# Side-chain swaps in a nanobody against ClpS

The target was the ATP-dependent Clp protease adaptor ClpS from Bacteroidota.

Target sequence: MDSNYTSRPQKISSEDTDNQRQASLVLHNDDTNTFDYVMETLVEVCNHSLTQAEQCATITHYKGKCEVRSGPYYEMKELRYQLISRGLKASVDH

Starting nanobody, numbered sequentially: QVQLQESGGGLVQAGGSLRLSCAGSGRSISNSNVAWFRQAPGKEREFVSSIRVGDGATVYRDSVKGRFTIARDNAANAVYLQMNSLKPEDTAVYYCAALNIVDRRQYWGQGTQVTVSS

This is the structural model for those sequences.
Amino acid sequence: MDSNYTSRPQKISSEDTDNQRQASLVLHNDDTNTFDYVMETLVEVCNHSLTQAEQCATITHYKGKCEVRSGPYYEMKELRYQLISRGLKASVDH
Amino acid sequence: QVQLQESGGGLVQAGGSLRLSCAGSGRSISNSNVAWFRQAPGKEREFVSSIRVGDGATVYRDSVKGRFTIARDNAANAVYLQMNSLKPEDTAVYYCAALNIVDRRQYWGQGTQVTVSS
Repeated sequence: MDSNYTSRPQKISSEDTDNQRQASLVLHNDDTNTFDYVMETLVEVCNHSLTQAEQCATITHYKGKCEVRSGPYYEMKELRYQLISRGLKASVDH
Repeated sequence: QVQLQESGGGLVQAGGSLRLSCAGSGRSISNSNVAWFRQAPGKEREFVSSIRVGDGATVYRDSVKGRFTIARDNAANAVYLQMNSLKPEDTAVYYCAALNIVDRRQYWGQGTQVTVSS
């Protein structure tokens, strides 16, 4: 998979340390969204290829959850909000 | 087709309160997940809060948690955002968006301006 990770240098300060901490964005299975909708949302929000989105949707369906992105905690929180606003269930793990 | 109209914006001093309304017409929004977003000039649109259909679960952006409350009123076909303890950084155009769980489309209102003066 090509990385769609976006890294933006920010000023280094003690206040930014928690937001620079690596985190995982995790999609959780739900019974209300179709497979195609989950795939399309992952492409749009997480910058997945169609193949990666299909794999993550499949893993989420059969194993209950799947890491769909990783990166700085601040960025993962913003992506979580986007997934939630589109009706998906998501969390950010550290 | 759902049409959404935001209202309740305006100018308020820091520390004040406003209540925004997101009213649906044409169709009920009782079967829609509803979210509020905001966009300040020169900034990307950002999530503020959401309320899920069914269990009514709410989510808040960290910066507004404890100050803003989202609530659904199905009888009025509306969702409200109560904004307390407003700060100048809350200044933005506020948009509501509804995700209808049947057709899976996200519908947007035109926005309402909130301006918080110091």

All structures and changes in binding described here were predicted by computation, not measured.

## Design 1: R52Y

The starting nanobody served as the first template, the running best on which swaps were made. R52Y replaced Arg52 in CDR2, which only grazed target Lys89. In this model, the swap appeared to leave the nanobody far worse at binding. No reliable pose emerged, so contacts could not explain the loss.

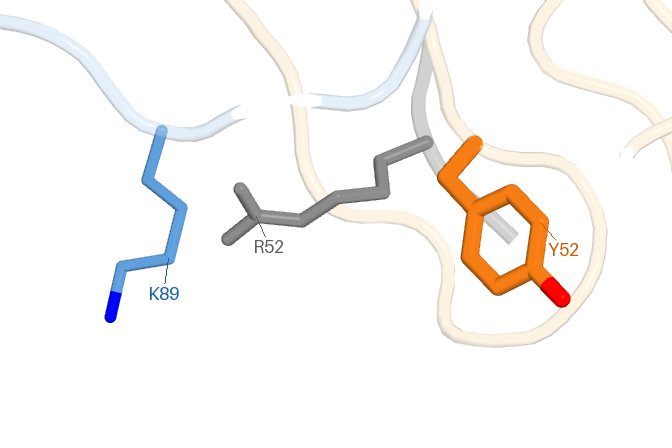
R52Y beside target Lys89, with the old side chain in gray, the new one in orange and the target in blue. These views use one predicted model apiece and draw its polar contacts as dashes; the text follows the consensus of the predictions, so the two can differ.

## Design 2: R52G

R52G removed the same side chain from the vicinity of target Lys89. The predicted effect was inconsequential, and the template was retained. Gly52 made no lasting contact, suggesting that the arginine contributed little at this stage.

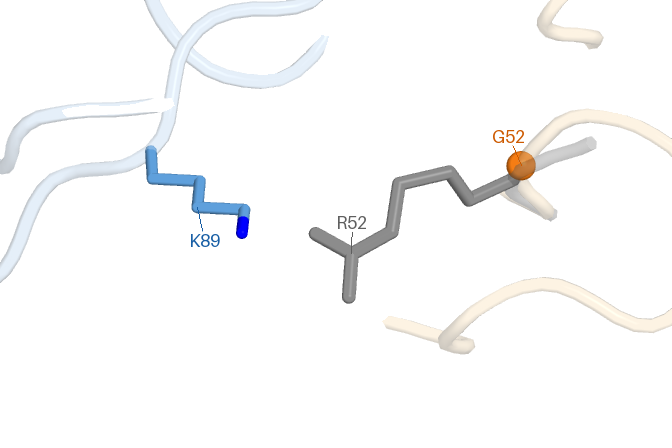
R52G beside target Lys89.

## Design 3: V59P and R104Y

V59P altered CDR2 Val59, which rested against target Tyr81 and Ile84. R104Y altered CDR3 Arg104, which hydrogen-bonded to the target's Thr32 backbone and Asn33, and lay against Asn33 and Tyr37. The double mutant was classed as strongly affinity-reducing in the prediction and could not be placed reliably. Proline may have disturbed the backbone at position 59, but neither swap was isolated.

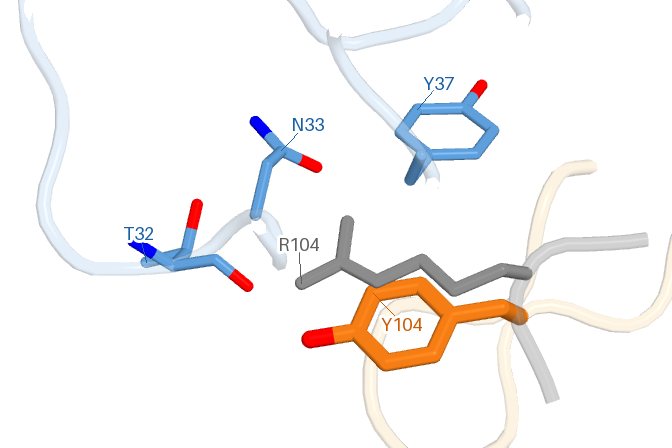
R104Y laid onto the template's pose, with target Thr32, Asn33 and Tyr37.

## Design 4: R104L

R104L alone put leucine in place of the arginine that reached target Thr32, Asn33 and Tyr37. With the template as the baseline, it lowered predicted affinity sharply. No dependable pose was found. Leucine's side chain cannot form hydrogen bonds, which plausibly made it a poor partner for this polar target loop.

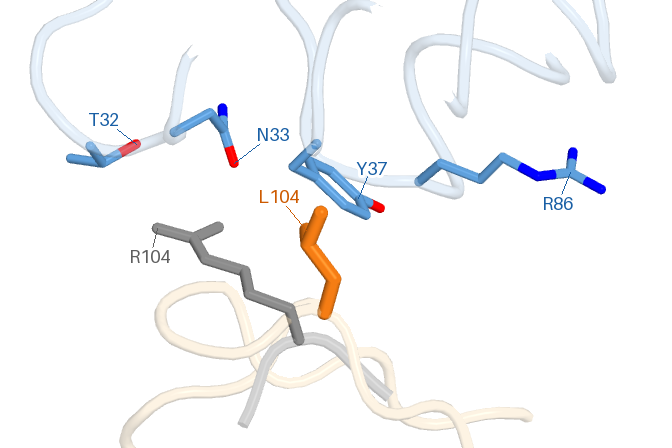
R104L laid onto the template's pose, with target Thr32, Asn33, Tyr37 and Arg86.

## Design 5: L99P

L99P changed CDR3 Leu99, which leaned on target Arg86. In the model, the swap appeared to improve binding, and the variant became the template.

Pro99 still met Arg86, while binder Asn33 gained contact with target Gly87, and binder Ala35 with target Ser85. Binder Arg104 exchanged its hydrogen bonds to target Thr32 and Asn33 for a salt bridge with Glu40. Because proline restricts the backbone, the benefit may have come from reseating the binding loops.

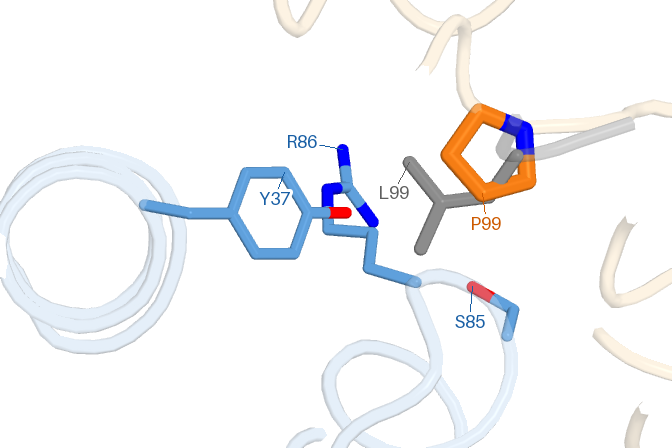
L99P, with the old binder laid onto the new pose near target Tyr37, Ser85 and Arg86.

## Design 6: A35F and R52Q

A35F enlarged CDR1 Ala35, which touched target Ser85, and R52Q replaced Arg52, now resting on target Lys89. The computed verdict was severely detrimental, and the pose was uncertain. A phenyl ring may have been too large for the space beside Ser85, although the glutamine could also have contributed.

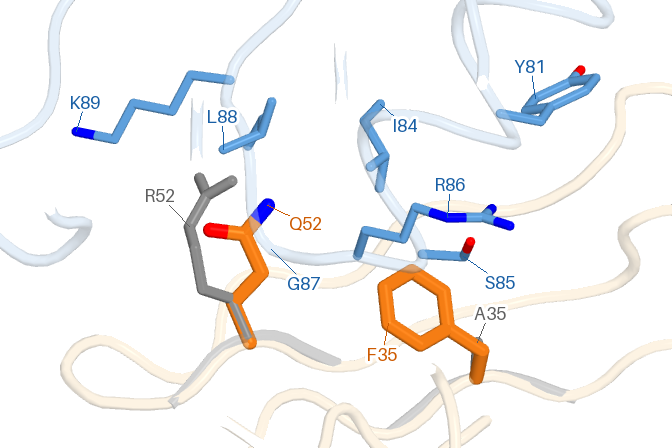
A35F and R52Q laid onto the template's pose, with target Tyr81 and Ile84 through Lys89.

## Design 7: R52W

R52W substituted tryptophan for the arginine lying against target Lys89. The prediction classed this mutant as affinity-reducing. Trp52 spread across target Gly87, Leu88 and Lys89, but binder Asn33 lost its contact with Gly87. The ring may have won its broader footprint at a neighbor's expense.

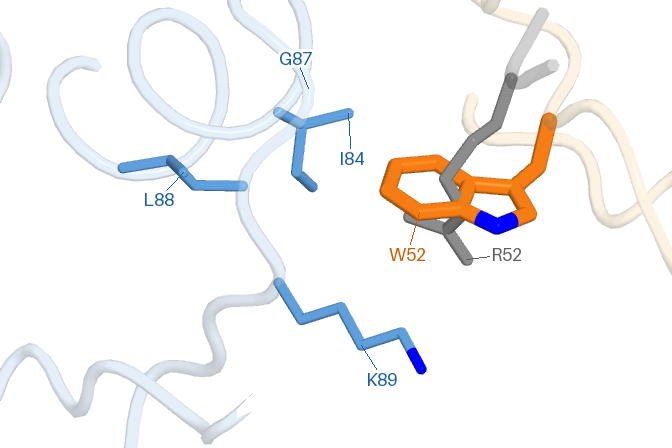
R52W with target Ile84, Gly87, Leu88 and Lys89.

## Design 8: A35N

A35N introduced a small amide where Ala35 met target Ser85. Relative to the template, it raised predicted affinity greatly, and it was carried forward with Pro99.

Asn35 stayed against Ser85 and added a hydrogen bond to its backbone, although binder Asn33 parted from target Gly87. Ser85 lies near the end of a helix, where backbone carbonyls often lack partners, so a short hydrogen-bond donor probably suited the site.

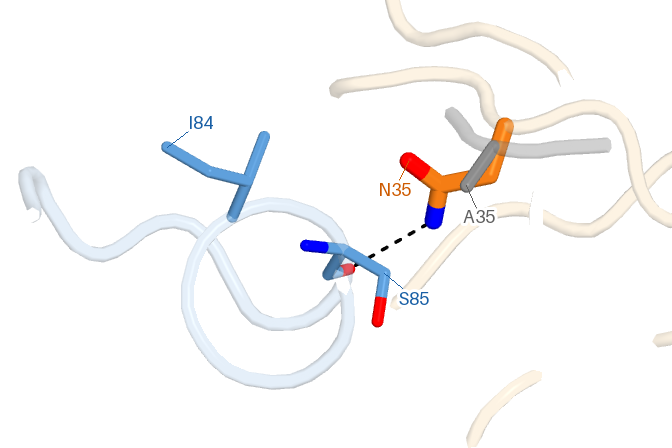
A35N with target Ile84 and Ser85.

## Design 9: I101H

I101H changed CDR3 Ile101, which had no stable contact with the target. The modelled nanobody appeared no better or worse at binding, and the swap was not kept. His101 merely brushed target Asn33, Tyr37, Arg86 and Gly87, presumably too lightly to matter.

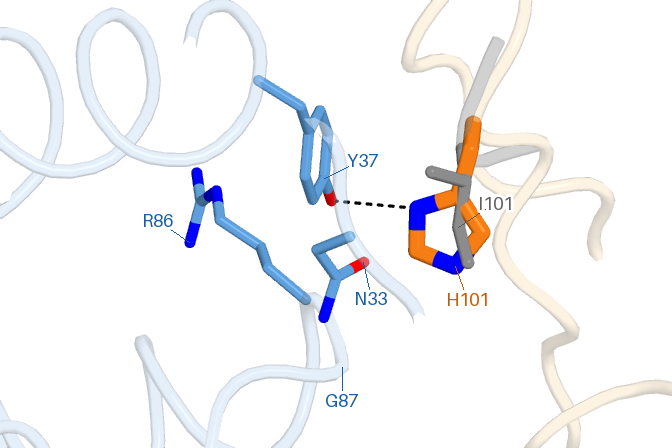
I101H with target Asn33, Tyr37, Arg86 and Gly87.

## Design 10: R52L and I101L

R52L replaced the arginine on target Lys89, while I101L altered the unengaged Ile101. The predicted verdict on the pair was detrimental. Neither leucine held a contact, the pose shifted, and binder Arg104 regained a hydrogen bond to target Asn33. Losing the Lys89 contact may have mattered in this template, but the effects of the two swaps could not be separated.

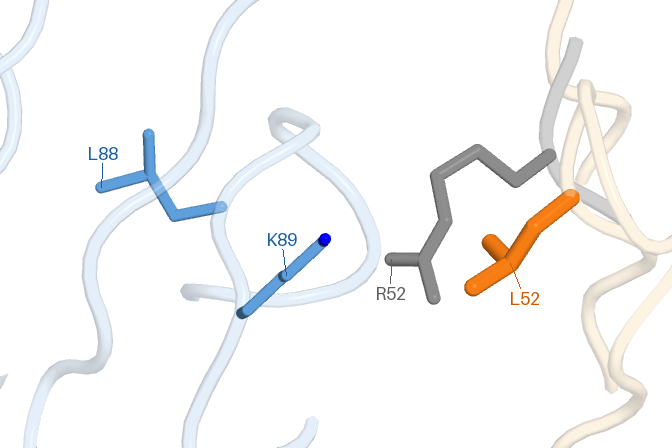
R52L with target Leu88 and Lys89.

## Design 11: N35M and R52L

N35M replaced the asparagine bonded to the backbone of target Ser85, and R52L again replaced the arginine on Lys89. This mutant was predicted to be strongly affinity-reducing and gave no trustworthy pose. Methionine's side chain cannot donate a hydrogen bond as the amide can, a likely cost on top of any from Leu52.

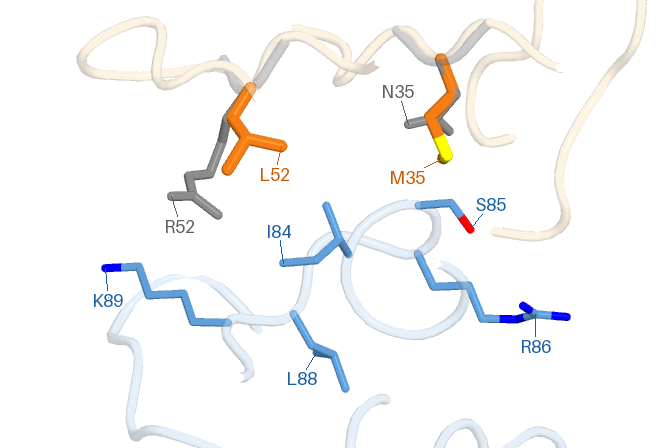
N35M and R52L laid onto the template's pose, with target Ile84, Ser85, Arg86, Leu88 and Lys89.

## Design 12: V59L

V59L added one carbon to Val59, which in this template sat against target Ile84. Against that baseline, predicted affinity fell steeply.

Leu59 touched both Tyr81 and Ile84. Binder Arg104 gained a hydrogen bond to target Asn33 and binder Arg105 a salt bridge with target Glu40, while Arg52 left target Lys89. These contacts did not explain so large a loss, though the longer side chain may have fitted the helix less well.

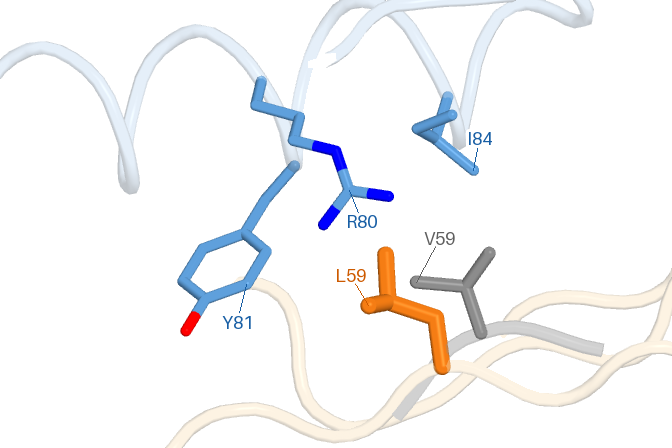
V59L with target Arg80, Tyr81 and Ile84.

## Design 13: P99L and R104Y

P99L reverted Pro99, which by now lacked a steady contact. R104Y replaced the arginine that lay on target Tyr37 and paired with Glu40. In this model, the swaps together appeared to leave the nanobody better at binding, and both entered the template.

Leu99 met target Arg86 again. Tyr104 lay against target Asn33 and Tyr37 and hydrogen-bonded to Asn33 and the Thr34 backbone. A ring with a polar tip plausibly suited this loop, but neither swap could be credited alone. R104Y had also been part of design 3, suggesting that the loss there arose from V59P or the different template.

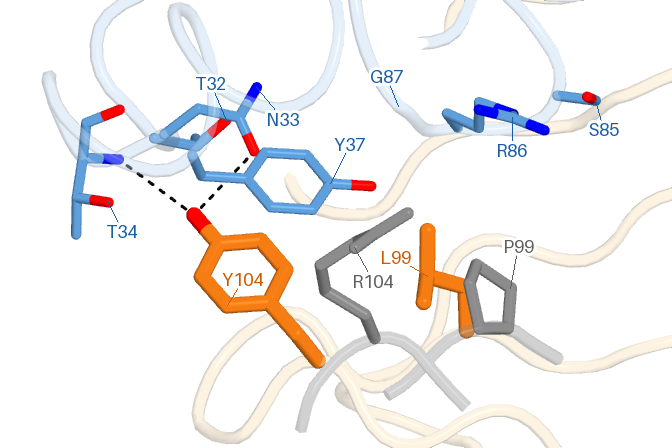
R104Y and P99L, with the old binder laid onto the new pose near target Thr32 through Thr34, Tyr37 and Ser85 through Gly87.

## Design 14: Y104S

Y104S kept a hydroxyl but removed the ring from the residue engaging target Asn33, Thr34 and Tyr37. The computed effect was inconsequential, and Tyr104 stayed. Ser104 touched only Tyr37, while binder Arg52 gained a hydrogen bond to the backbone of target Leu88. Either that bond compensated or the tyrosine's additional contacts were worth little.

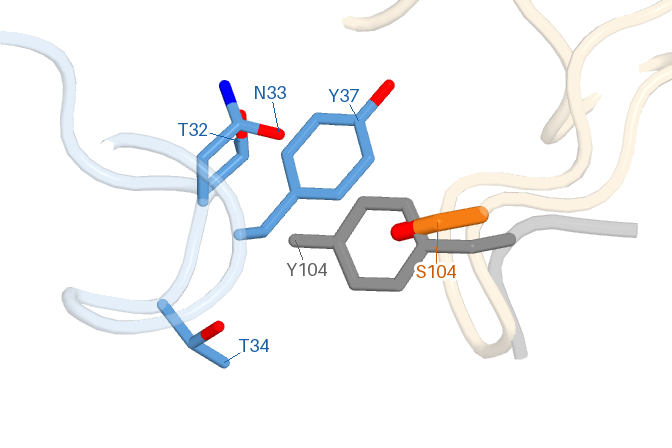
Y104S with target Thr32, Asn33, Thr34 and Tyr37.

## Design 15: R52W and Y104W

R52W replaced Arg52, which now bonded to the target's Gly87 backbone as well as touching Lys89. Y104W replaced the tyrosine at target Asn33, Thr34 and Tyr37. The mutant was classed as affinity-neutral in the prediction and was not adopted.

Trp52 covered target Ile84, Gly87, Leu88 and Lys89, and Trp104 covered target Thr32, Asn33 and Tyr37. Broader packing may have offset the lost hydrogen bonds, or one swap may have masked the other.

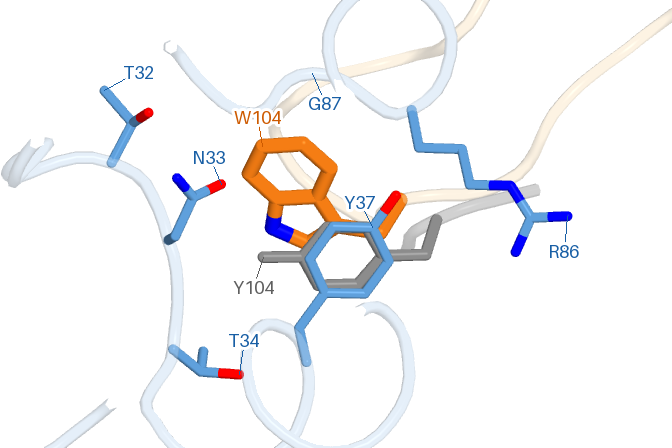
Y104W with target Thr32, Asn33, Thr34, Tyr37, Arg86 and Gly87.

## Design 16: D55N and Y104F

D55N neutralized CDR2 Asp55, which skimmed target Lys89, and Y104F removed the hydroxyl from the tyrosine bonded to target Asn33 and Thr34. Compared with the template, the pair lowered predicted affinity.

Asn55 held no contact, and Phe104 lay on Thr34 and Tyr37 without hydrogen bonds. Binder Arg52 left Lys89 for a salt bridge with target Asp30, and binder Asn33 bonded to the target's Ile84 backbone. The missing hydroxyl, the missing charge or both could have outweighed these gains.

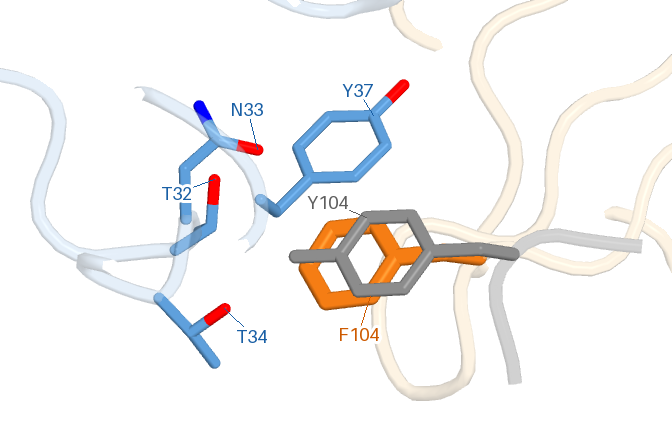
Y104F with target Thr32, Asn33, Thr34 and Tyr37.

## Design 17: N35H and V59Y

N35H and V59Y placed rings where Asn35 bonded to target Ser85 and Val59 met target Ile84. In the model, they appeared to leave binding far worse, with no credible pose. Crowding against the helix was a plausible cause at either position.

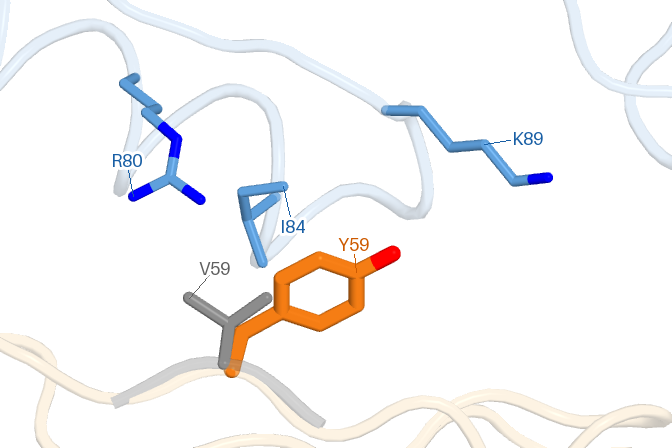
V59Y laid onto the template's pose, with target Arg80, Ile84 and Lys89.

## Design 18: N35D

N35D turned the amide bonded to the target's Ser85 backbone into a carboxylate of similar size. The predicted verdict was severely detrimental, and no reliable complex was obtained. Aspartate lacks the amide's donor and would probably face a backbone carbonyl with a negative charge, suggesting that chemistry mattered here as well as size.

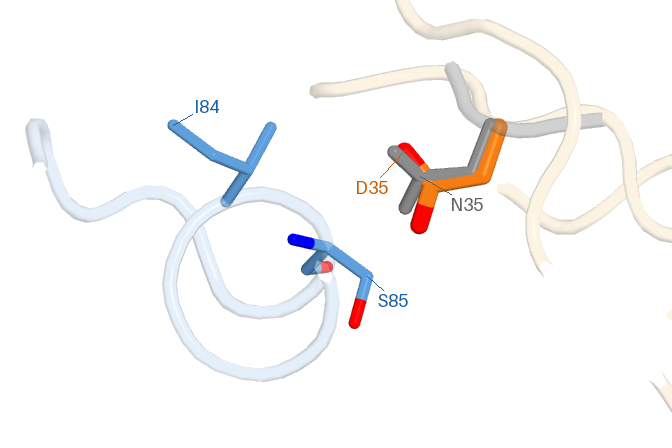
N35D laid onto the template's pose, with target Ile84 and Ser85.

## The final design and what the predictions favored

Design 13 was the best overall and was predicted to bind far better than the starting nanobody. With position 99 restored to leucine, it differed from the start only by A35N and R104Y.

Final sequence: QVQLQESGGGLVQAGGSLRLSCAGSGRSISNSNVNWFRQAPGKEREFVSSIRVGDGATVYRDSVKGRFTIARDNAANAVYLQMNSLKPEDTAVYYCAALNIVDYRQYWGQGTQVTVSS

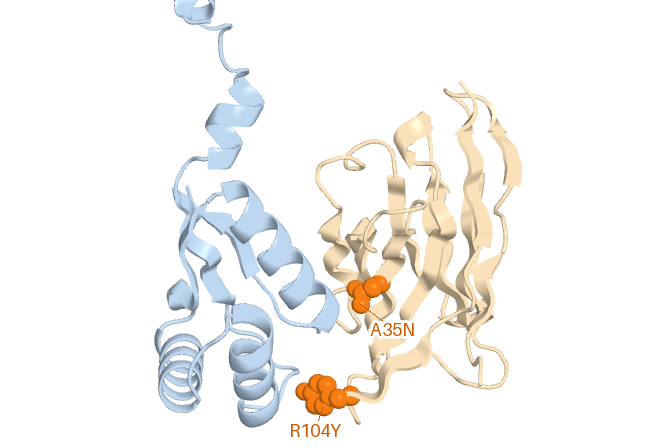
The final complex, with the target in pale blue, the binder in pale orange and the side chains that differ from the start as orange spheres.

The modelled interface centered on the target helix spanning Lys77 to Arg86. In the binder's framework, Phe37 met Ser85, Phe47 covered Tyr81, Ile84 and Ser85, and Arg61 and Asp62 formed salt bridges with Glu78 and Lys77, respectively. These positions were never varied. Along the same helix, the predictions most clearly favored a small neutral amide at binder position 35, bonding to the Ser85 backbone, and a compact valine at 59 against Ile84. Either leucine or proline served at 99, depending on the other swaps present.

At binder position 104, facing target Asn33, Thr34 and Tyr37, the predictions favored a side chain capable of hydrogen bonding, with serine doing about as well as tyrosine. Arginine remained the safest choice at 52, although glycine matched it in the starting nanobody, and position 101 offered no gain.

The predictions argued against bulk or negative charge at 35, larger residues or proline at 59, aromatic swaps made alone at 52, and purely hydrophobic side chains at 104, though some of this evidence came from paired swaps. Additional contacts did not by themselves ensure better predicted binding.